A leucine flanked by charged side chains lay at the centre of this largely helical site on ribonuclease VapC from Actinomycetes. An 82-residue minibinder was varied against it, with each round of changes made on the best design so far, the incumbent. All structures and binding effects described here came from computation, and none was measured in an experiment.

Target sequence: MIEFLIDTSAAGRLLLDPSVRKAWEEPLDAGLIALCDAVELELLYGAQSLADRLRKKDLFDGLFGWAVTPDDVWVRAHRTQQLLTEHGQHRSAGLPDLVIAATAAANNLTVLHYDHDFETVARVTGQPTQWISAPGSIS

Starting binder: MSEEIREAVREARREFEEDGNDELASYSDEDLMIAFVMFPGSDGEPPSESQKRFFQAYDALDEETRGSLFSAFIARARRRRR

Modelled complex:
């Protein structure tokens, strides 16, 4: 049922822009877009209070499904970073990106993003990715 | 959606209209509620009385009711029976 793991950049656009929500309303209504721990922690980092954090968690729980972080997330993250390093690109993927990519791969989900770095990761892992909006779609 | 939430959203829309904020005034009720949750104001102060009223009504709801205010299904809530 779940088809996508949304990363922080795409989640921000989905949460802040009604036109992006409209474009993705069918997958959202069908429960096809998942959040994971790494993305949720990044989104909640900006919470201004415990009450704000709890309201944001309620919102995310109402909009997204859930992708479980795999037990071997660190093994996967190290392997991906090594592969990126072989191409001189390891600085293109920070710790959250590596964990998000590992979680998506382990759950057989497409990474839904608005961050060129996931395309760089996918070049070495082969995992599916999709832009939530076309890059540079605002001309 | 509880009557208190509906009233808070209507009041906010009237305030946006009076202030000339046509973009926010045109949001659906769901989109306004999402905006209120995402932009709670700075340094713990709500940006307006209508948003403060929304938070008061929202915080008074039980957890299940709060979750249902947003339109997407919770896939795990459809669940898994043991």
């Amino acid at each position: 049922m779940i088809e996508f793991l949304i990363d922080t950049s795409a989640a921000g656009r989905l949460l802040l822009d009604p036109s992006v929500r409209k474009a993705w309303e069918e997958p959202l209504d069908a429960g096809l877009i998942a959040l994971c721990d790494a993305v949720e922690l990044e989104l909640l980092y900006g919470a201004q209070s415990l009450a704000d954090r709890l309201r944001k968690k309620d919102l995310f729980d109402g909009l997204f499904g859930w992708a479980v972080t795999p037990d071997d997330v660190w093994v996967r993250a190290h392997r991906t970073q090594q592969l990126l390093t072989e191409h001189g690109q390891h600085r293109s993927a920070g710790l959250p990106d590596l964990v998000i990519a590992a979680t998506a791969a382990a759950n057989n989900l497409t990474v839904l993003h608005y961050d060129h770095d996931f395309e760089t990761v996918a070049r070495v892992t082969g995992q599916p990715t999709q832009w939530i909006s076309a890059p540079g779609s605002i001309s | 959606m509880s009557e208190e939430i509906r009233e808070a959203v209507r009041e906010a829309r009237r305030e946006f209209e009076e202030d000339g904020n046509d973009e926010l005034a045109s949001y659906s009720d769901e989109d306004l509620m999402i905006a209120f949750v995402m932009f709670p104001g700075s340094d713990g102060e709500p940006p307006s009385e209508s948003q403060k009223r929304f938070f008061q009504a929202y915080d008074a709801l039980d957890e299940e009711t709060r979750g249902s205010l947003f339109s997407a299904f919770i896939a795990r809530a459809r669940r898994r029976r043991r």

The starting binder reached the central leucine, target L59, with I34, V37 and M38 on helix 3 and F70 on helix 5. Its helix 4 lay against target R55 and D58, and the loop after helix 3 met target L16, Q48 and D52.

## Round 1

G44L, D59Y and F70T together made predicted binding much weaker, and the variant had no reliable pose. Binder D59, on helix 4, had formed a salt bridge with target R55, which a neutral tyrosine cannot reproduce. F70 had rested on target L59, and threonine offers far less nonpolar surface. Either loss could have mattered, as could reduced loop flexibility at G44, which had no steady target contact.

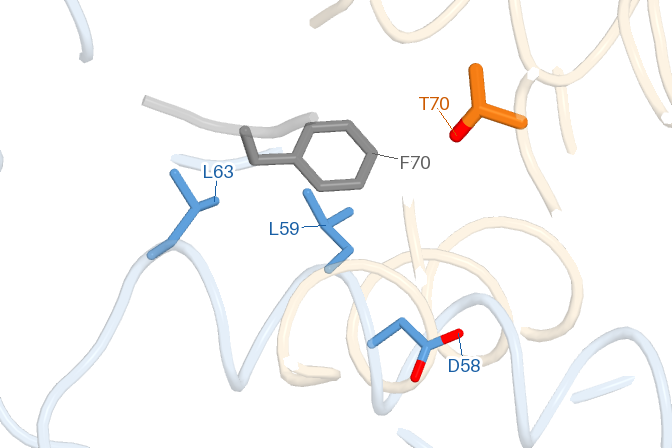
F70T laid onto the incumbent's pose near target D58, L59 and L63, with the old side chain gray, the new one orange and target residues blue. These views use one predicted model apiece and draw its polar contacts as dashes; the text goes by what most predictions agree on, which may be fewer bonds.

## Round 2

With Y58M, A72K and R76L, predicted affinity was far lower, and the binder could not be placed with confidence. Binder Y58, on helix 4, had packed against target R55 and D58 and hydrogen-bonded to the latter. Methionine has neither the ring nor the hydroxyl, making this a plausible cause. On helix 5, A72 had only grazed target L28 and G62, and R76 target D61.

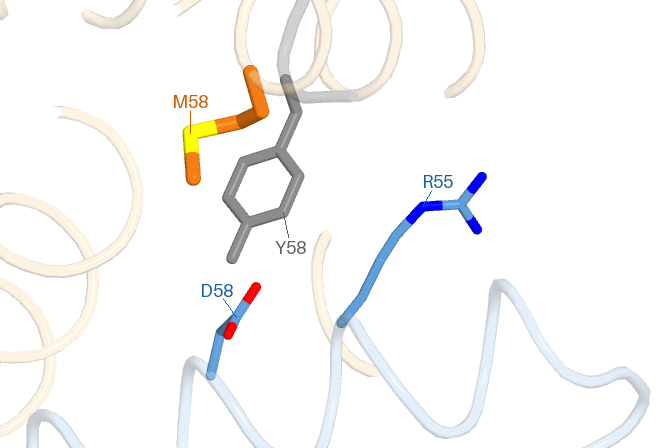
Y58M laid onto the incumbent's pose, with target R55 and D58.

## Round 3

D43I, F55E and R76L were predicted to impair binding severely. No dependable pose emerged. Binder F55, on helix 4, had lain against target R55, and although glutamate complements an arginine's charge, it lacks a flat face to cover the side chain. The loop residue D43 had only brushed target Q48, and R76 was similarly peripheral.

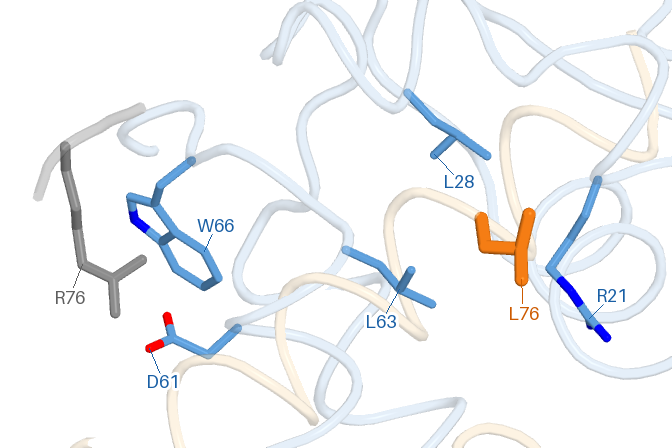
R76L laid onto the incumbent's pose, with target residues including L28, D61 and L63.

## Round 4

The variant carrying D43I, F55Q and R76Y was much less likely to bind, by the model, and its placement was uncertain. Neutral glutamine fared like glutamate at binder position 55, consistent with a need for a ring against target R55. However, both rounds also included D43I and removed R76, so the ring's contribution was not isolated.

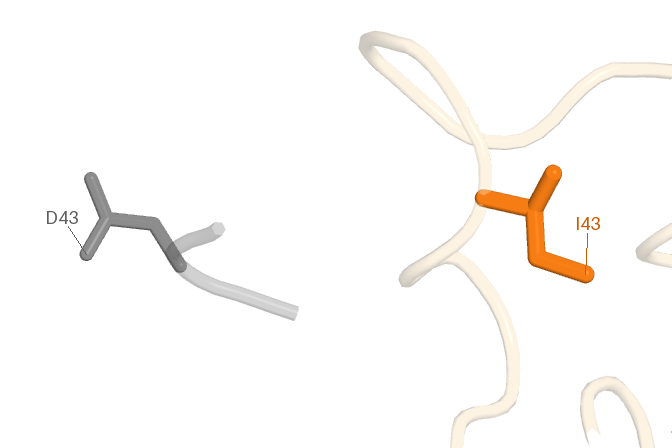
D43I laid onto the incumbent's pose, with no target residue near enough to be drawn.

## Round 5

Predicted binding was far weaker after M38F, R66H and F70L, with no trustworthy pose. Binder M38 had fitted among target L15, L16, K56 and L59, where a rigid ring may be harder to accommodate than flexible methionine. On helix 5, the shorter, mostly neutral histidine was a poor substitute in the salt bridge from R66 to target D58. Leucine also offered target L59 less surface than F70 had.

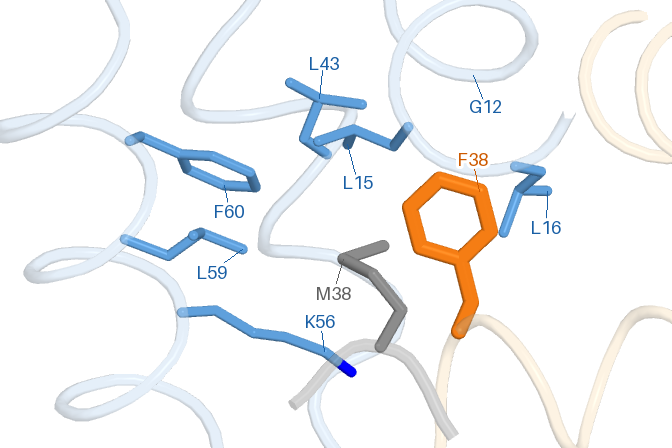
M38F among target residues including L15, L16, K56, L59 and F60.

## Round 6

D31F, I34Q and G41Y lowered predicted affinity sharply and left the pose unresolved. On helix 3, binder D31 had packed on target P18 and formed a salt bridge with target R21, a pairing unavailable to phenylalanine. I34Q put a polar amide where isoleucine had covered target R21 and L59. Tyrosine may also have disturbed the loop at G41, whose backbone had hydrogen-bonded to target Q48.

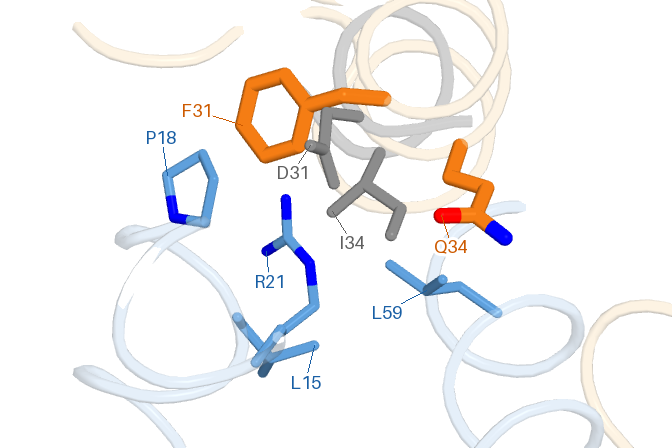
D31F and I34Q laid onto the incumbent's pose, with target L15, P18, R21 and L59.

## Round 7

The combination of V37R, A72I and F73I was predicted to impair binding greatly, and no credible complex resulted. Binder V37 had nestled against target R55, K56 and L59, with a backbone hydrogen bond to K56. Arginine would bring bulk and positive charge beside two basic residues, a likely mismatch. A72 was marginal to the interface, while F73 had no steady target contact but might have supported the binder's fold.

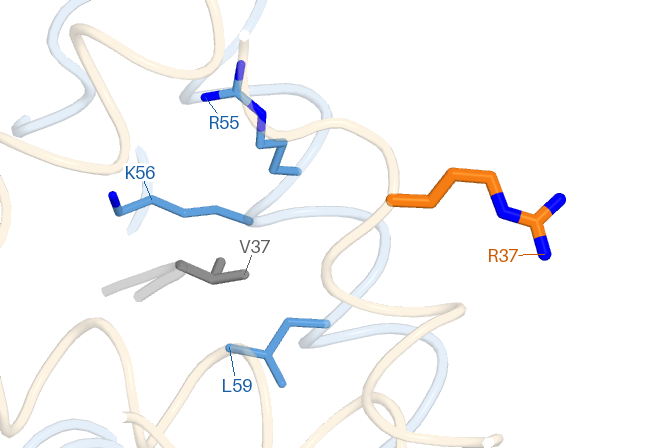
V37R laid onto the incumbent's pose, with target R55, K56 and L59.

## Round 8

V37T, F39L and F70L made the binder far less likely to bind, by the model. Its position was again undetermined. Threonine kept valine's shape but introduced a hydroxyl into the packing against target R55, K56 and L59. The leucines replaced rings that had covered target L16, from the loop residue F39, and target L59, from F70. These modest losses of nonpolar surface may have added up.

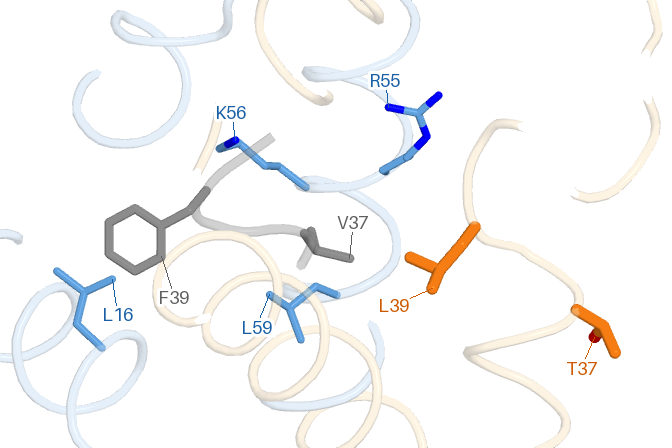
V37T and F39L laid onto the incumbent's pose, with target L16, R55, K56 and L59.

## Round 9

For D31Y, G44S and A72I, predicted affinity was lower, and the pose shifted. Binder Y31 packed on target L16 and P18 and hydrogen-bonded to the L16 backbone, but the salt bridge to target R21 was gone. S44 made no steady contact, and I72 only skimmed target D29.

Elsewhere, binder I34 exchanged target R21 for L15, M38 reached target F60, and G41 lost its hydrogen bond to target Q48. The new packing apparently did not compensate for the lost interactions.

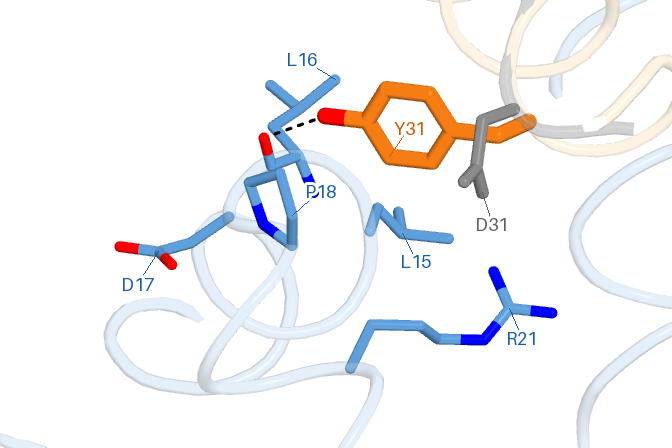
D31Y with target L15, L16, D17, P18 and R21.

## Round 10

D43R, F55Y and A75Y gave weaker predicted binding. Binder Y55 still packed on target R55, and the decline was smaller than in the rounds that removed this ring. R43 in the loop and Y75 on helix 5 made no steady contact, whereas their predecessors had lightly touched target Q48 and G31, respectively. Binder P40 lost its packing on target D52, suggesting some disturbance of the loop.

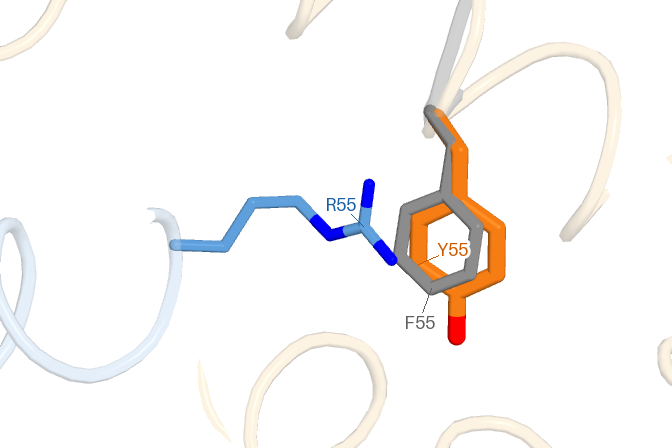
F55Y beside target R55.

## Round 11

A large fall in predicted affinity followed M38F, R66K and I74M, and the model found no convincing pose. Phenylalanine again replaced the methionine fitted between target L15, L16, K56 and L59. Lysine kept the charge of binder R66 but lacked the forked guanidinium group that suits a carboxylate such as target D58. I74, on helix 5, had made only glancing contact with target G62.

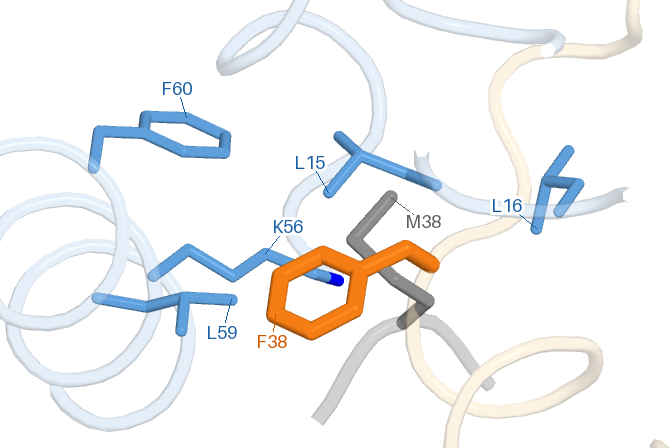
M38F with target L15, L16, K56, L59 and F60.

## Round 12

D31N, G44P and F55L were predicted to impair binding heavily, leaving no well-defined pose. Asparagine preserved the size of binder D31 while removing the charge that paired with target R21. Leucine was nonpolar but offered target R55 no aromatic face, and proline would restrict the loop at position 44. Any of these could have contributed.

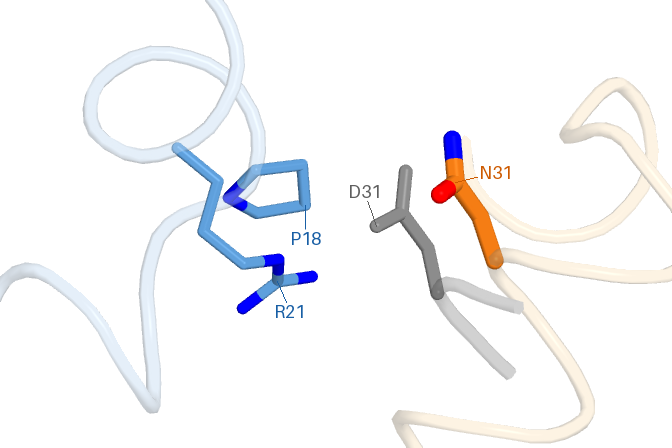
D31N laid onto the incumbent's pose, with target P18 and R21.

## Round 13

With D31R, M38F and F70Y, the binder was much less likely to bind, by the model, and could not be positioned reliably. Arginine at binder position 31 would face the like charge of target R21, and F70Y added a hydroxyl near nonpolar target L59. Every variant containing M38F had fared very poorly, though always alongside other changes to interface residues. The starting design remained the incumbent.

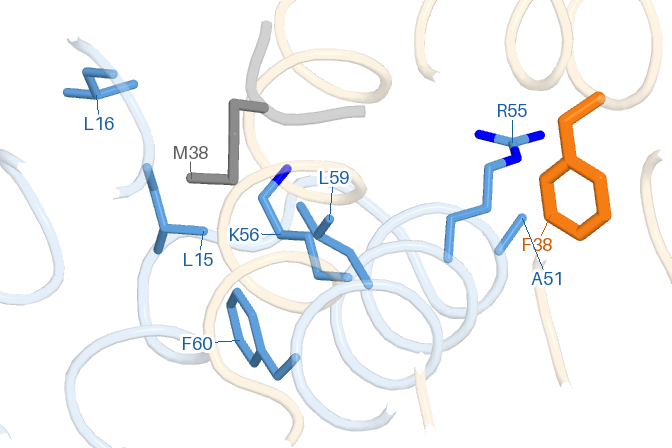
M38F laid onto the incumbent's pose, with target residues including L15, L16, K56 and L59.

## Round 14

E63S, S71R and R78Y made predicted binding stronger, and this variant became the incumbent. None of these helix 5 positions had previously held a steady target contact. Binder S63 now hydrogen-bonded to target D58, and removing glutamate may also have relieved repulsion from that acid. R71 lightly touched target D29 and G62, while Y78 had no steady partner.

Nearby, the hydrogen bond from binder Y58 moved from target D58 to the backbone of target R55. Binder R66 gained packing on target D58, and F70 on target G62. Helix 5 seemed to have settled more closely, though no single change could be credited.

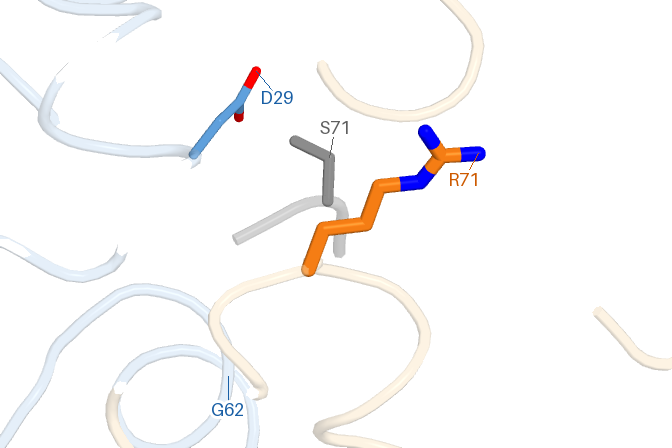
S71R with target D29 and G62.

## Round 15

Adding G41T, S42E and A75Y to the new incumbent lowered predicted affinity, so they were not kept. Binder T41 only brushed target Q48, where glycine had made a backbone hydrogen bond, and E42 lost the faint contact serine had with the same residue. Binder P40 moved its packing from target D52 to Q48, suggesting that the loop needed glycine's conformational freedom. Y75 merely grazed target A30.

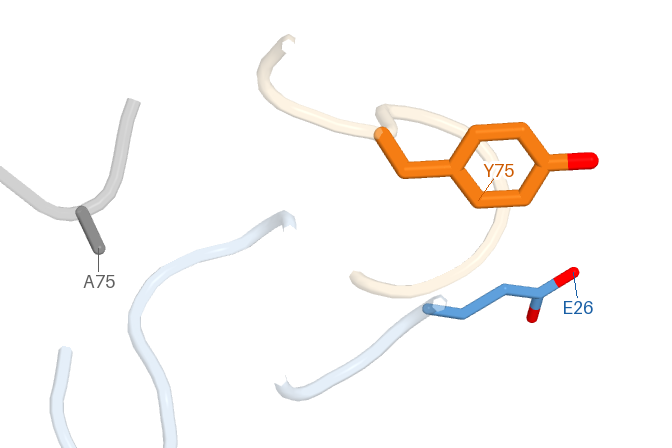
A75Y near target E26, with the old binder laid onto the new pose.

## Round 16

E30L, I74L and R81S were predicted to improve binding and were carried forward. On helix 5, binder L74 packed against target L28 and D29, and S81 hydrogen-bonded to target E25; neither position had a steady contact in the incumbent. Leucine's different branching may have suited that surface better than isoleucine's. On helix 3, L30 lost glutamate's slight touch on target L63, so the contacts did not explain any role for it.

The changes inherited from round 14 also engaged further. Binder R71 hydrogen-bonded to the backbone of target D61, and Y78 packed on target E25 and E26, while F70 lost its packing on target G62 and L63.

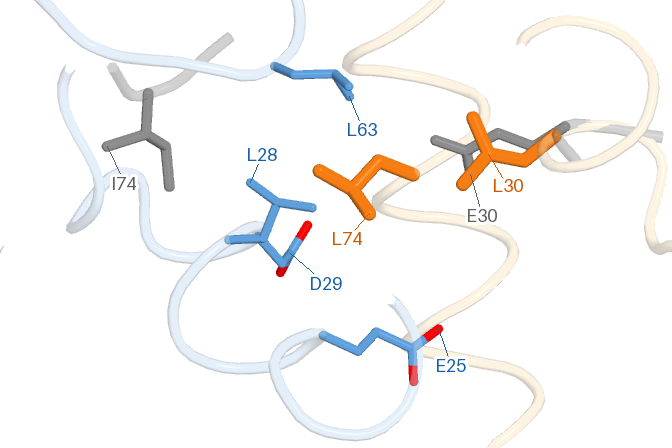
I74L and E30L with target E25, L28, D29 and L63, the old binder laid onto the new pose.

## Resulting design and site preferences

The best design overall came from round 16 and carried E30L, E63S, S71R, I74L, R78Y and R81S. Its predicted binding was far stronger than that of the start, and its interface was modelled with confidence.

Final binder: MSEEIREAVREARREFEEDGNDELASYSDLDLMIAFVMFPGSDGEPPSESQKRFFQAYDALDSETRGSLFRAFLARAYRRSR

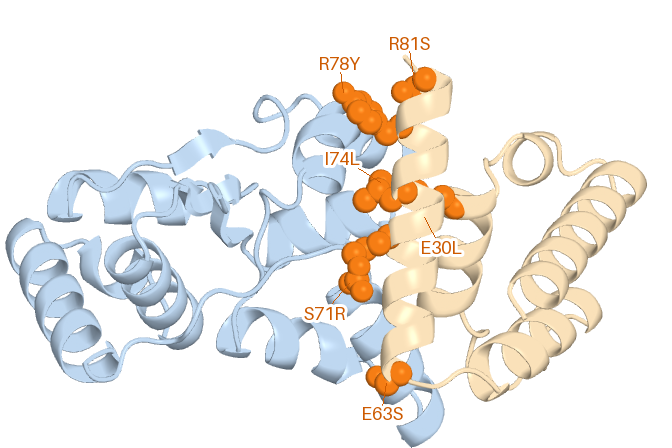
The whole final complex, with the target pale blue, the binder pale orange and the side chains that differ from the start as orange spheres.

Because changes always came in groups, the preferences at individual positions remained inferences. The predictions favored a nonpolar core of binder I34, V37, M38 and F70 around target L59, with flexible M38 and aromatic F39 covering target L16. Around it they favored binder D31 opposite target R21, the rings of F55 and Y58 and the acid D59 against target R55, and R66 opposite target D58. In the loop, they favored keeping binder P40 against target D52 and glycine at position 41 beside target Q48.

The predicted gains came with added contacts along binder helix 5: small hydroxyl side chains at 63 and 81 for target D58 and E25, arginine at 71 for the target D61 backbone, leucine at 74 for target L28 and D29, and tyrosine at 78 along target E25 and E26. The predictions disfavored variants that put polar groups or a bulkier ring into the core, removed a salt-bridge partner, stripped the rings from target R55, or replaced the loop glycines.